# Mutating an antibody Fv against a bacterial VOC domain-containing protein

The target was a bacterial VOC domain-containing protein: MTTANGVTLDFATVDIDIPVQHYAFLVSEDEFDAILARLVEGGIPVQADPQGRHPGRINRNDGGRGVYFSDPSGHGMEAFTRPYGSDPSSPLNGVTQDVPGAR

The starting antibody Fv was: VH: EVQLVESGGGLVQPGRSLRLSCAASGFTFSENLMHWVRQVPGKGLEWVSGININGSNIGYVKSVKGRFTISRDNAKNSLYLQMNSLRAEDTALYYCVKDDYDDDTGITNLSWGQGTLVTVSS VL: DIQMTQSPSTLSASVGDRVTITCRASQSVYDYLAWYQQKPGKAPKFLIYKASNLSRGTPSRFSGSGDGTEFSLTISSLQPDDFATYYCLEDKMIEATFGQGTKVEIK

Structure prediction before any mutation:
Amino acid sequence: MTTANGVTLDFATVDIDIPVQHYAFLVSEDEFDAILARLVEGGIPVQADPQGRHPGRINRNDGGRGVYFSDPSGHGMEAFTRPYGSDPSSPLNGVTQDVPGAR
Amino acid sequence: EVQLVESGGGLVQPGRSLRLSCAASGFTFSENLMHWVRQVPGKGLEWVSGININGSNIGYVKSVKGRFTISRDNAKNSLYLQMNSLRAEDTALYYCVKDDYDDDTGITNLSWGQGTLVTVSS
Amino acid sequence: DIQMTQSPSTLSASVGDRVTITCRASQSVYDYLAWYQQKPGKAPKFLIYKASNLSRGTPSRFSGSGDGTEFSLTISSLQPDDFATYYCLEDKMIEATFGQGTKVEIK
Repeated sequence: MTTANGVTLDFATVDIDIPVQHYAFLVSEDEFDAILARLVEGGIPVQADPQGRHPGRINRNDGGRGVYFSDPSGHGMEAFTRPYGSDPSSPLNGVTQDVPGAR
Repeated sequence: EVQLVESGGGLVQPGRSLRLSCAASGFTFSENLMHWVRQVPGKGLEWVSGININGSNIGYVKSVKGRFTISRDNAKNSLYLQMNSLRAEDTALYYCVKDDYDDDTGITNLSWGQGTLVTVSS
Repeated sequence: DIQMTQSPSTLSASVGDRVTITCRASQSVYDYLAWYQQKPGKAPKFLIYKASNLSRGTPSRFSGSGDGTEFSLTISSLQPDDFATYYCLEDKMIEATFGQGTKVEIK
């Protein structure tokens, strides 16, 4: 499994517990759409925030879009379309949106 | 007023099971993240498990993964911890904890129950 | 799991001393860091949220600092009421982690 930041995880050759980690991916708007569609089609729960206070939603931080989810190994994953802190005055900061077909 | 009342603790032998319950009142239970936190008397706090509002996001401390299961029933305003394959090191006071997050201020505080004592001993 | 390492484990101090307690996280928790005070037989008391913000009712002699992986709690002039055990808590994800605690004792 290869993450967008270039980290490769190989579970096939070890018999140890892999620590849960958080991976964040800056992606294009088109890549975000593709990721979100795969999560919904796969029945993977999504949320707008790291703790799951807003399940089934995405955030609009920095005027972009962001989503949190877990991979099959339990790693925390985040995809977002605008760099963190890139638009601190955006009126969309703190706004969340329903994801059609998500829970 | 927020009330969290834990039950189901007791003395059990290693390898056995217990189910903890927490009855919640005084707030909208279905809108709040909930946790179990434990403390050996005279020792430190250890977060055990947490569950989000609909159960889609659940976490466990490494030492209890595969043995403990957190669940909630929003219709009954109840939080549960199923504790299997208990070990002596699981002996502690177990607190039901409400995550008091305020979206407007970003304040994250915790509301605590009185705790239920679990003793795992031969 | 994120590891939270508090130091020192025990701190002996006199009334009026300036004391500093530190927490280190094994990975960035950004500013998702709180400080709690606990006295024997009582539930933990909320002191500081988001690394540096005093909760309502926290005396101004308390301050918090840091972000990312290194955080501190400072008591500028220790008072008799401050002899207690202090915990940091990270809650970046649903998996929360307490530090192991720092007991502040009378010297």

The site centred on the target loop stretch P50, Q51, G52, R53, H54 and P55, with loop residues P45 and Q47 and strand residue H22 nearby. Heavy-chain CDR-H2 lay against the part around target Q47, G52 and P55, CDR-H3 met target R53, and light-chain CDR-L3 reached target H22, P50 and Q51.

All structures and outcomes here were computed predictions, with nothing measured experimentally. Numbering is sequential along each chain, and the working design means the best one so far, initially the starting Fv.

## 1. Heavy-chain N52L + light-chain Y30W

For N52L + Y30W, predicted binding weakened relative to the working design. Heavy-chain N52 had rested against target G52 and hydrogen-bonded to its backbone, while light-chain Y30 only grazed target Y84. A leucine side chain cannot make that bond, a plausible cost, but the variant had no reliable pose and neither mutation was tested alone.

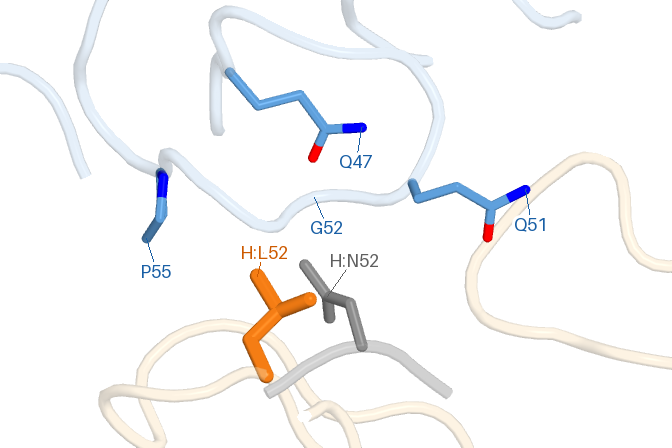
Heavy-chain N52L near target Q47, Q51, G52 and P55, with the old side chain gray, the new one orange and target residues blue. Here and below, any dashes link polar atoms that lie close in one sampled model; some don't hold up in repeat predictions, and the text doesn't count them.

## 2. Heavy-chain S56W

With S56W, the modelled association seemed to deteriorate. This CDR-H2 serine had sat against target P45. The tryptophan could not be placed with confidence, so it is only an inference that its ring was too large for the space.

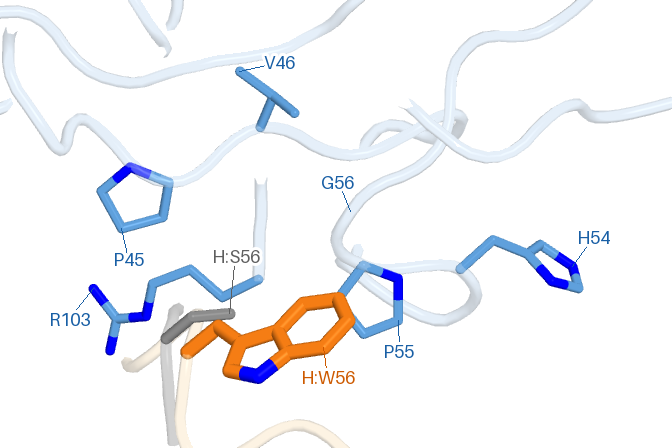
Heavy-chain S56W laid onto the earlier pose, near target P45, P55 and R103.

## 3. Heavy-chain S56Y + light-chain I94K

Predicted binding after S56Y + I94K was worse than that of the working design. Another aromatic replaced the serine beside target P45, and a charge replaced light-chain I94, which had brushed target P50 and Q51. The new contacts were uncertain. Crowding at heavy-chain 56 would fit both this step and the previous one, though the lysine may have contributed.

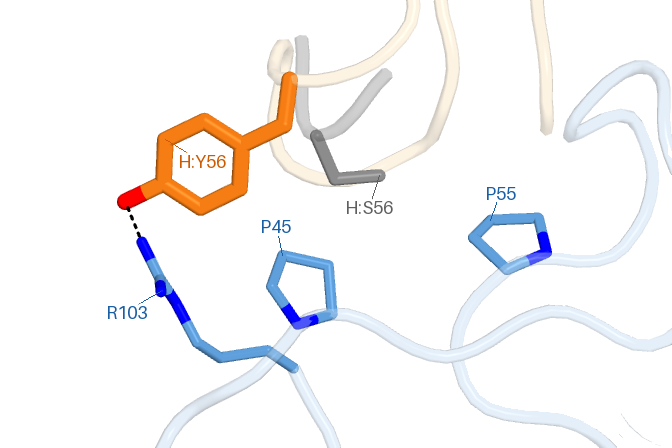
Heavy-chain S56Y with target P45, P55 and R103.

## 4. Heavy-chain L33Y + light-chain D91L

L33Y + D91L was a predicted loss for binding. Heavy-chain L33 in CDR-H1 had leaned on target Q51 and R53, and light-chain D91 had hydrogen-bonded through its backbone to target Q51. No dependable pose emerged. Either the added bulk or the removal of a negative charge near the target arginine could have hurt.

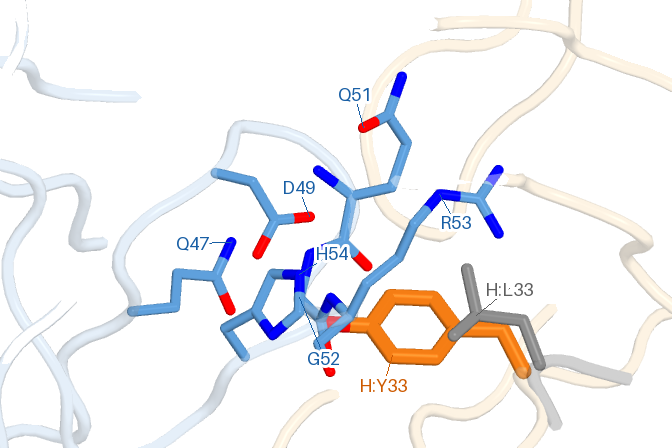
Heavy-chain L33Y overlaid on the earlier pose, near target Q51, G52 and R53.

## 5. Heavy-chain N57Q

N57Q rendered the Fv a weaker binder in the prediction. This CDR-H2 asparagine had lain against target Q47, hydrogen-bonding to it and to the backbone of target Q51. Glutamine carries the same amide one methylene farther out, which may have spoiled the fit, although its placement was unresolved.

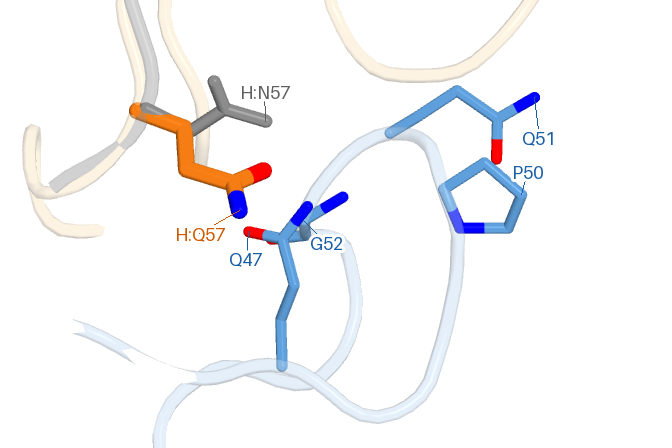
Heavy-chain N57Q laid onto the earlier pose, beside target Q47, P50, Q51 and G52.

## 6. Heavy-chain N57D + light-chain Y30F

Computed affinity went down with N57D + Y30F. Aspartate kept the size of heavy-chain N57 but added a charge and could not donate a hydrogen bond toward target Q47 or Q51. Light-chain Y30, marginal to the interface, lost its hydroxyl. Burying an unpaired charge may have been costly, but there was no trustworthy pose to check.

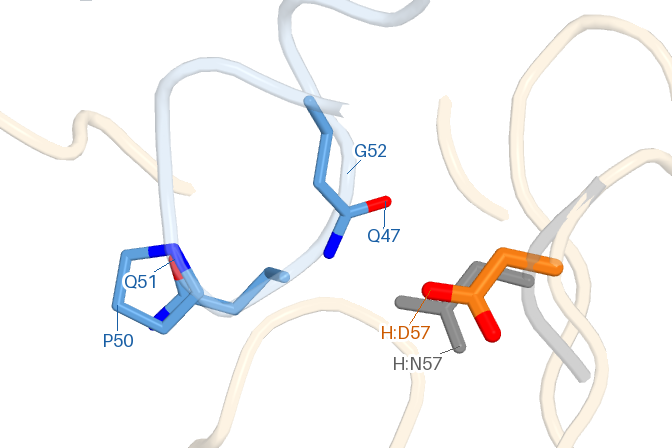
Heavy-chain N57D overlaid on the earlier pose, beside target Q47, P50, Q51 and G52.

## 7. Heavy-chain N52R + N54G

For N52R + N54G, the prediction was weaker binding than the working design. The mutations removed both the amide bonded to target G52 and the side chain resting on target P55, and the resulting arrangement was unclear. Arginine may have been too long for such a close backbone contact, or glycine may have loosened CDR-H2.

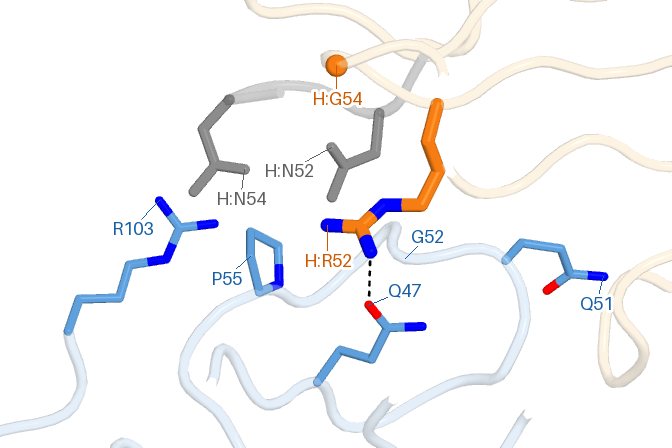
Heavy-chain N52R + N54G with target Q47, G52 and P55.

## 8. Heavy-chain I53F + light-chain I94A

With I53F + I94A, the predicted association appeared to worsen. Heavy-chain I53 had packed against target P55, whereas light-chain I94 had made only glancing contact. Aromatic rings often stack well on proline, but no convincing pose supported that here, and the effects of the two mutations could not be separated.

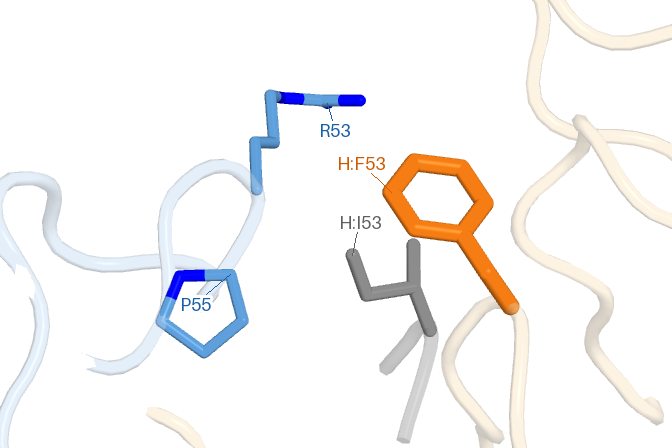
Heavy-chain I53F laid onto the earlier pose, near target R53 and P55.

## 9. Heavy-chain D99L + D103H

Modelled binding after D99L + D103H was poorer than that of the working design. In CDR-H3, D99 had formed a salt bridge with target R53, and D103 had skimmed target H54. The variant's pose was uncertain. Leucine cannot keep a salt bridge, an obvious suspect, but both acids were removed together.

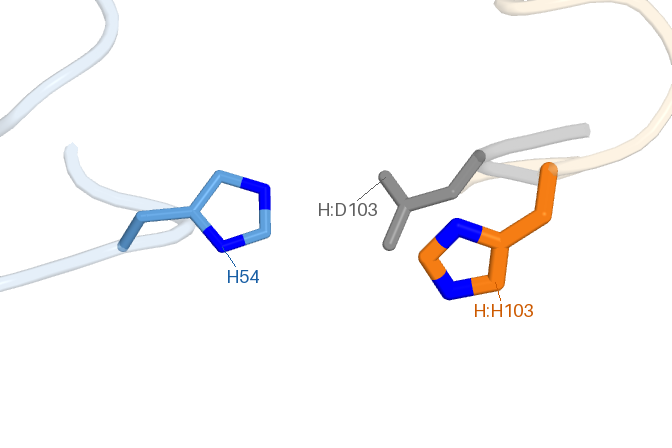
Heavy-chain D103H overlaid on the earlier pose, beside target H54.

## 10. Heavy-chain D103V

D103V alone was a loss for predicted binding. The aspartate's faint contact with target H54 did not explain this, and the valine had no reliable placement. Since both variants lacking this aspartate fared worse, it may have supported the shape of CDR-H3 or the local electrostatics.

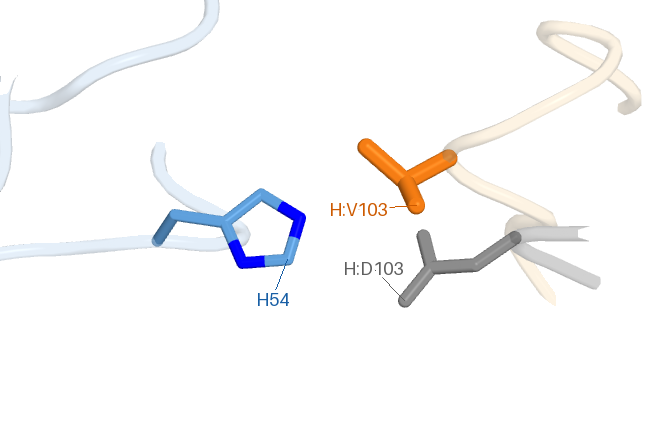
Heavy-chain D103V laid onto the earlier pose, beside target H54.

## 11. Heavy-chain I53P

I53P rendered the Fv a far stronger predicted binder and was carried into the working design. Isoleucine had contacted target P55, while proline nestled against both target R53 and P55. Elsewhere, heavy-chain D103 gained a hydrogen bond to target H54 and light-chain D91 gained a salt bridge with target R53, although heavy-chain L33 stopped packing against that arginine.

Proline restricts the backbone, so it may have held CDR-H2 in a shape that seated the whole Fv better. Given the phenylalanine variant in step 8, shape seemed to matter more here than hydrophobic bulk.

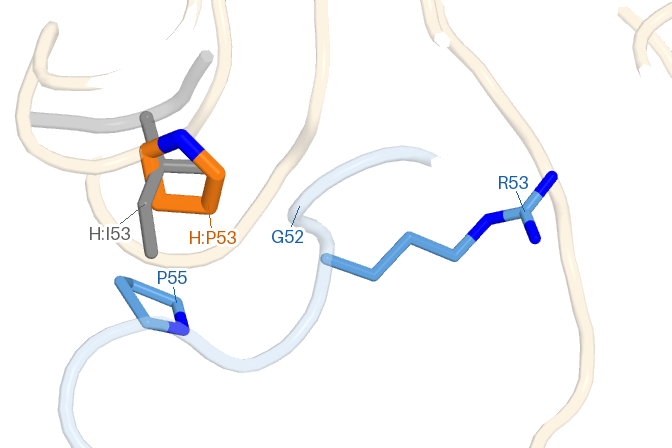
Heavy-chain I53P with target G52, R53 and P55.

## 12. Heavy-chain N57L + light-chain K92F

Computed affinity went up with N57L + K92F, and both joined I53P in the working design. Heavy-chain L57 gave up the asparagine's hydrogen bonds to target Q47 and Q51 and only brushed that surface. Light-chain F92 kept the lysine's backbone hydrogen bond to target Q51 and added packing against target H22 and P50. Heavy-chain L33 lost its packing against target Q51.

An aromatic face suits histidine and proline rings, so the phenylalanine plausibly outweighed the lost bonds. Neither mutation was isolated, however, and the gain belonged to the pair.

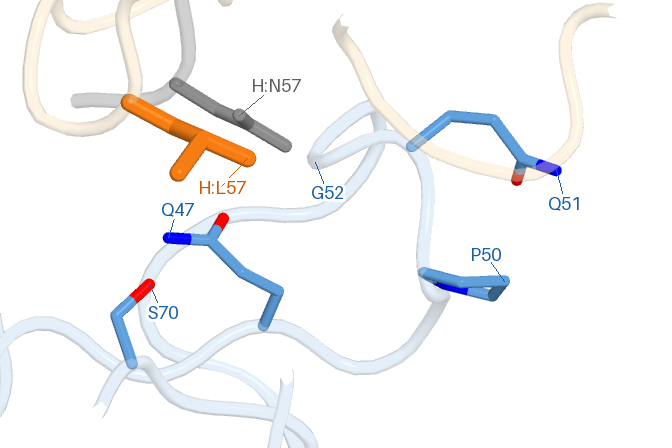
Heavy-chain N57L with target Q47, P50, Q51, G52 and S70.

## 13. Light-chain D91Y

For D91Y, predicted binding weakened relative to the new working design. Tyrosine preserved the backbone hydrogen bond to target Q51 but lost the salt bridge with target R53. As a single mutation, this pointed fairly directly to the value of the negative charge, though extra bulk could also have mattered.

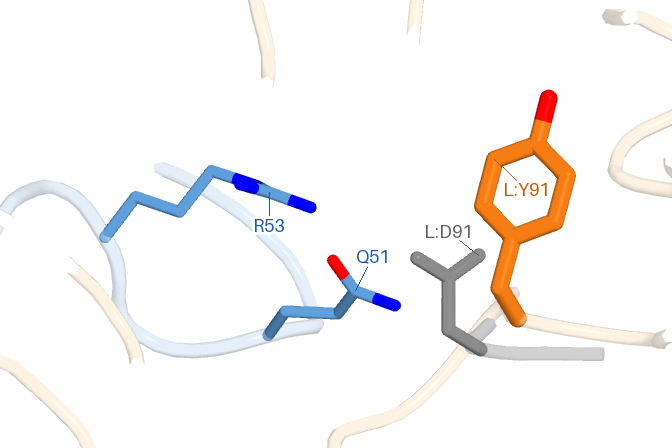
Light-chain D91Y with target Q51 and R53.

## 14. Heavy-chain T108D + light-chain A51G

With T108D + A51G, the modelled association seemed to hold, and the working design stayed as it was. Heavy-chain D108 turned a passing touch on target R53 into a salt bridge, while light-chain 51 in CDR-L2 had no consistent target contact before or after. The arginine already had acidic partners, so another may have added little, or the glycine may have offset a gain.

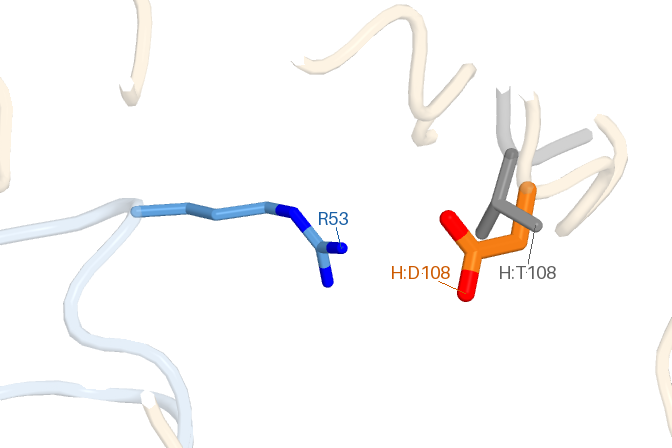
Heavy-chain T108D with target R53.

## 15. Light-chain E95P

Predicted binding after E95P was far worse than that of the working design. The glutamate had made no stable target contact and the variant lacked a credible pose, so contacts did not explain the drop. Proline may have distorted CDR-L3, which presented light-chain D91 and F92 to the target.

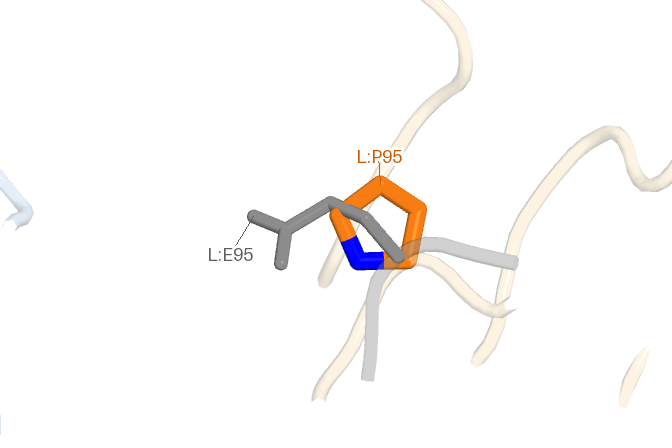
Light-chain E95P, with no target residue close enough to draw.

## 16. Light-chain D91K + F92L

D91K + F92L was a large predicted loss for binding. Both positions kept their backbone hydrogen bonds to target Q51, but K91 put a positive charge beside target R53 in place of the salt bridge, and L92 lost the packing against target H22 and P50. Light-chain M93 picked up contact with target P50 without rescuing the design. Repulsion and the missing ring probably both contributed, in unknown shares.

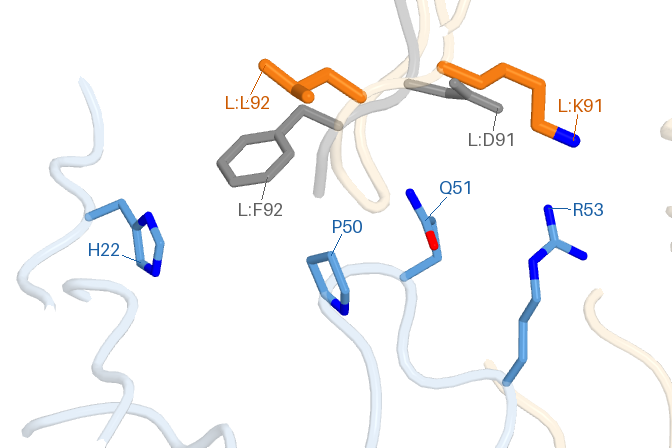
Light-chain D91K + F92L with target H22, P50, Q51 and R53.

## The final design and what the target wanted

The best design came from step 12 and carried heavy-chain I53P + N57L with light-chain K92F. Its predicted binding was far better than that of the starting Fv, and its interface was modelled with confidence.

Its sequence was: VH: EVQLVESGGGLVQPGRSLRLSCAASGFTFSENLMHWVRQVPGKGLEWVSGINPNGSLIGYVKSVKGRFTISRDNAKNSLYLQMNSLRAEDTALYYCVKDDYDDDTGITNLSWGQGTLVTVSS VL: DIQMTQSPSTLSASVGDRVTITCRASQSVYDYLAWYQQKPGKAPKFLIYKASNLSRGTPSRFSGSGDGTEFSLTISSLQPDDFATYYCLEDFMIEATFGQGTKVEIK

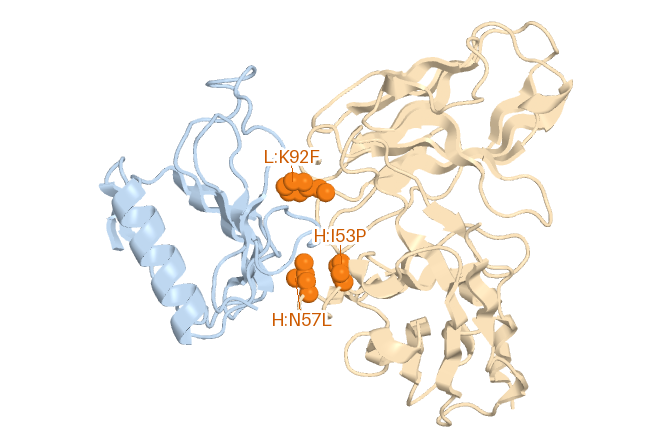
The final complex, with the target pale blue, the binder pale orange and side chains that differ from the start as orange spheres.

The predictions favored meeting target R53 with acids at heavy-chain D99 and light-chain D91, alongside packing from heavy-chain Y101 and a compact, rigid proline at heavy-chain 53. They also favored keeping heavy-chain D103 by target H54 and small polar side chains at heavy-chain N52, N54 and S56 against target P45, Q47, G52 and P55. An aromatic at light-chain 92 appeared to suit target H22 and P50, with leucine at heavy-chain 57 supported only as its partner. Target Q51 was held by the CDR-L3 backbone and light-chain Y32.

The predictions argued against bulky aromatics at heavy-chain 56, glutamine at heavy-chain 57, loss or reversal of the charge at light-chain 91, and proline at light-chain 95. A further acid near target R53 brought no evident benefit in the one pairing tried.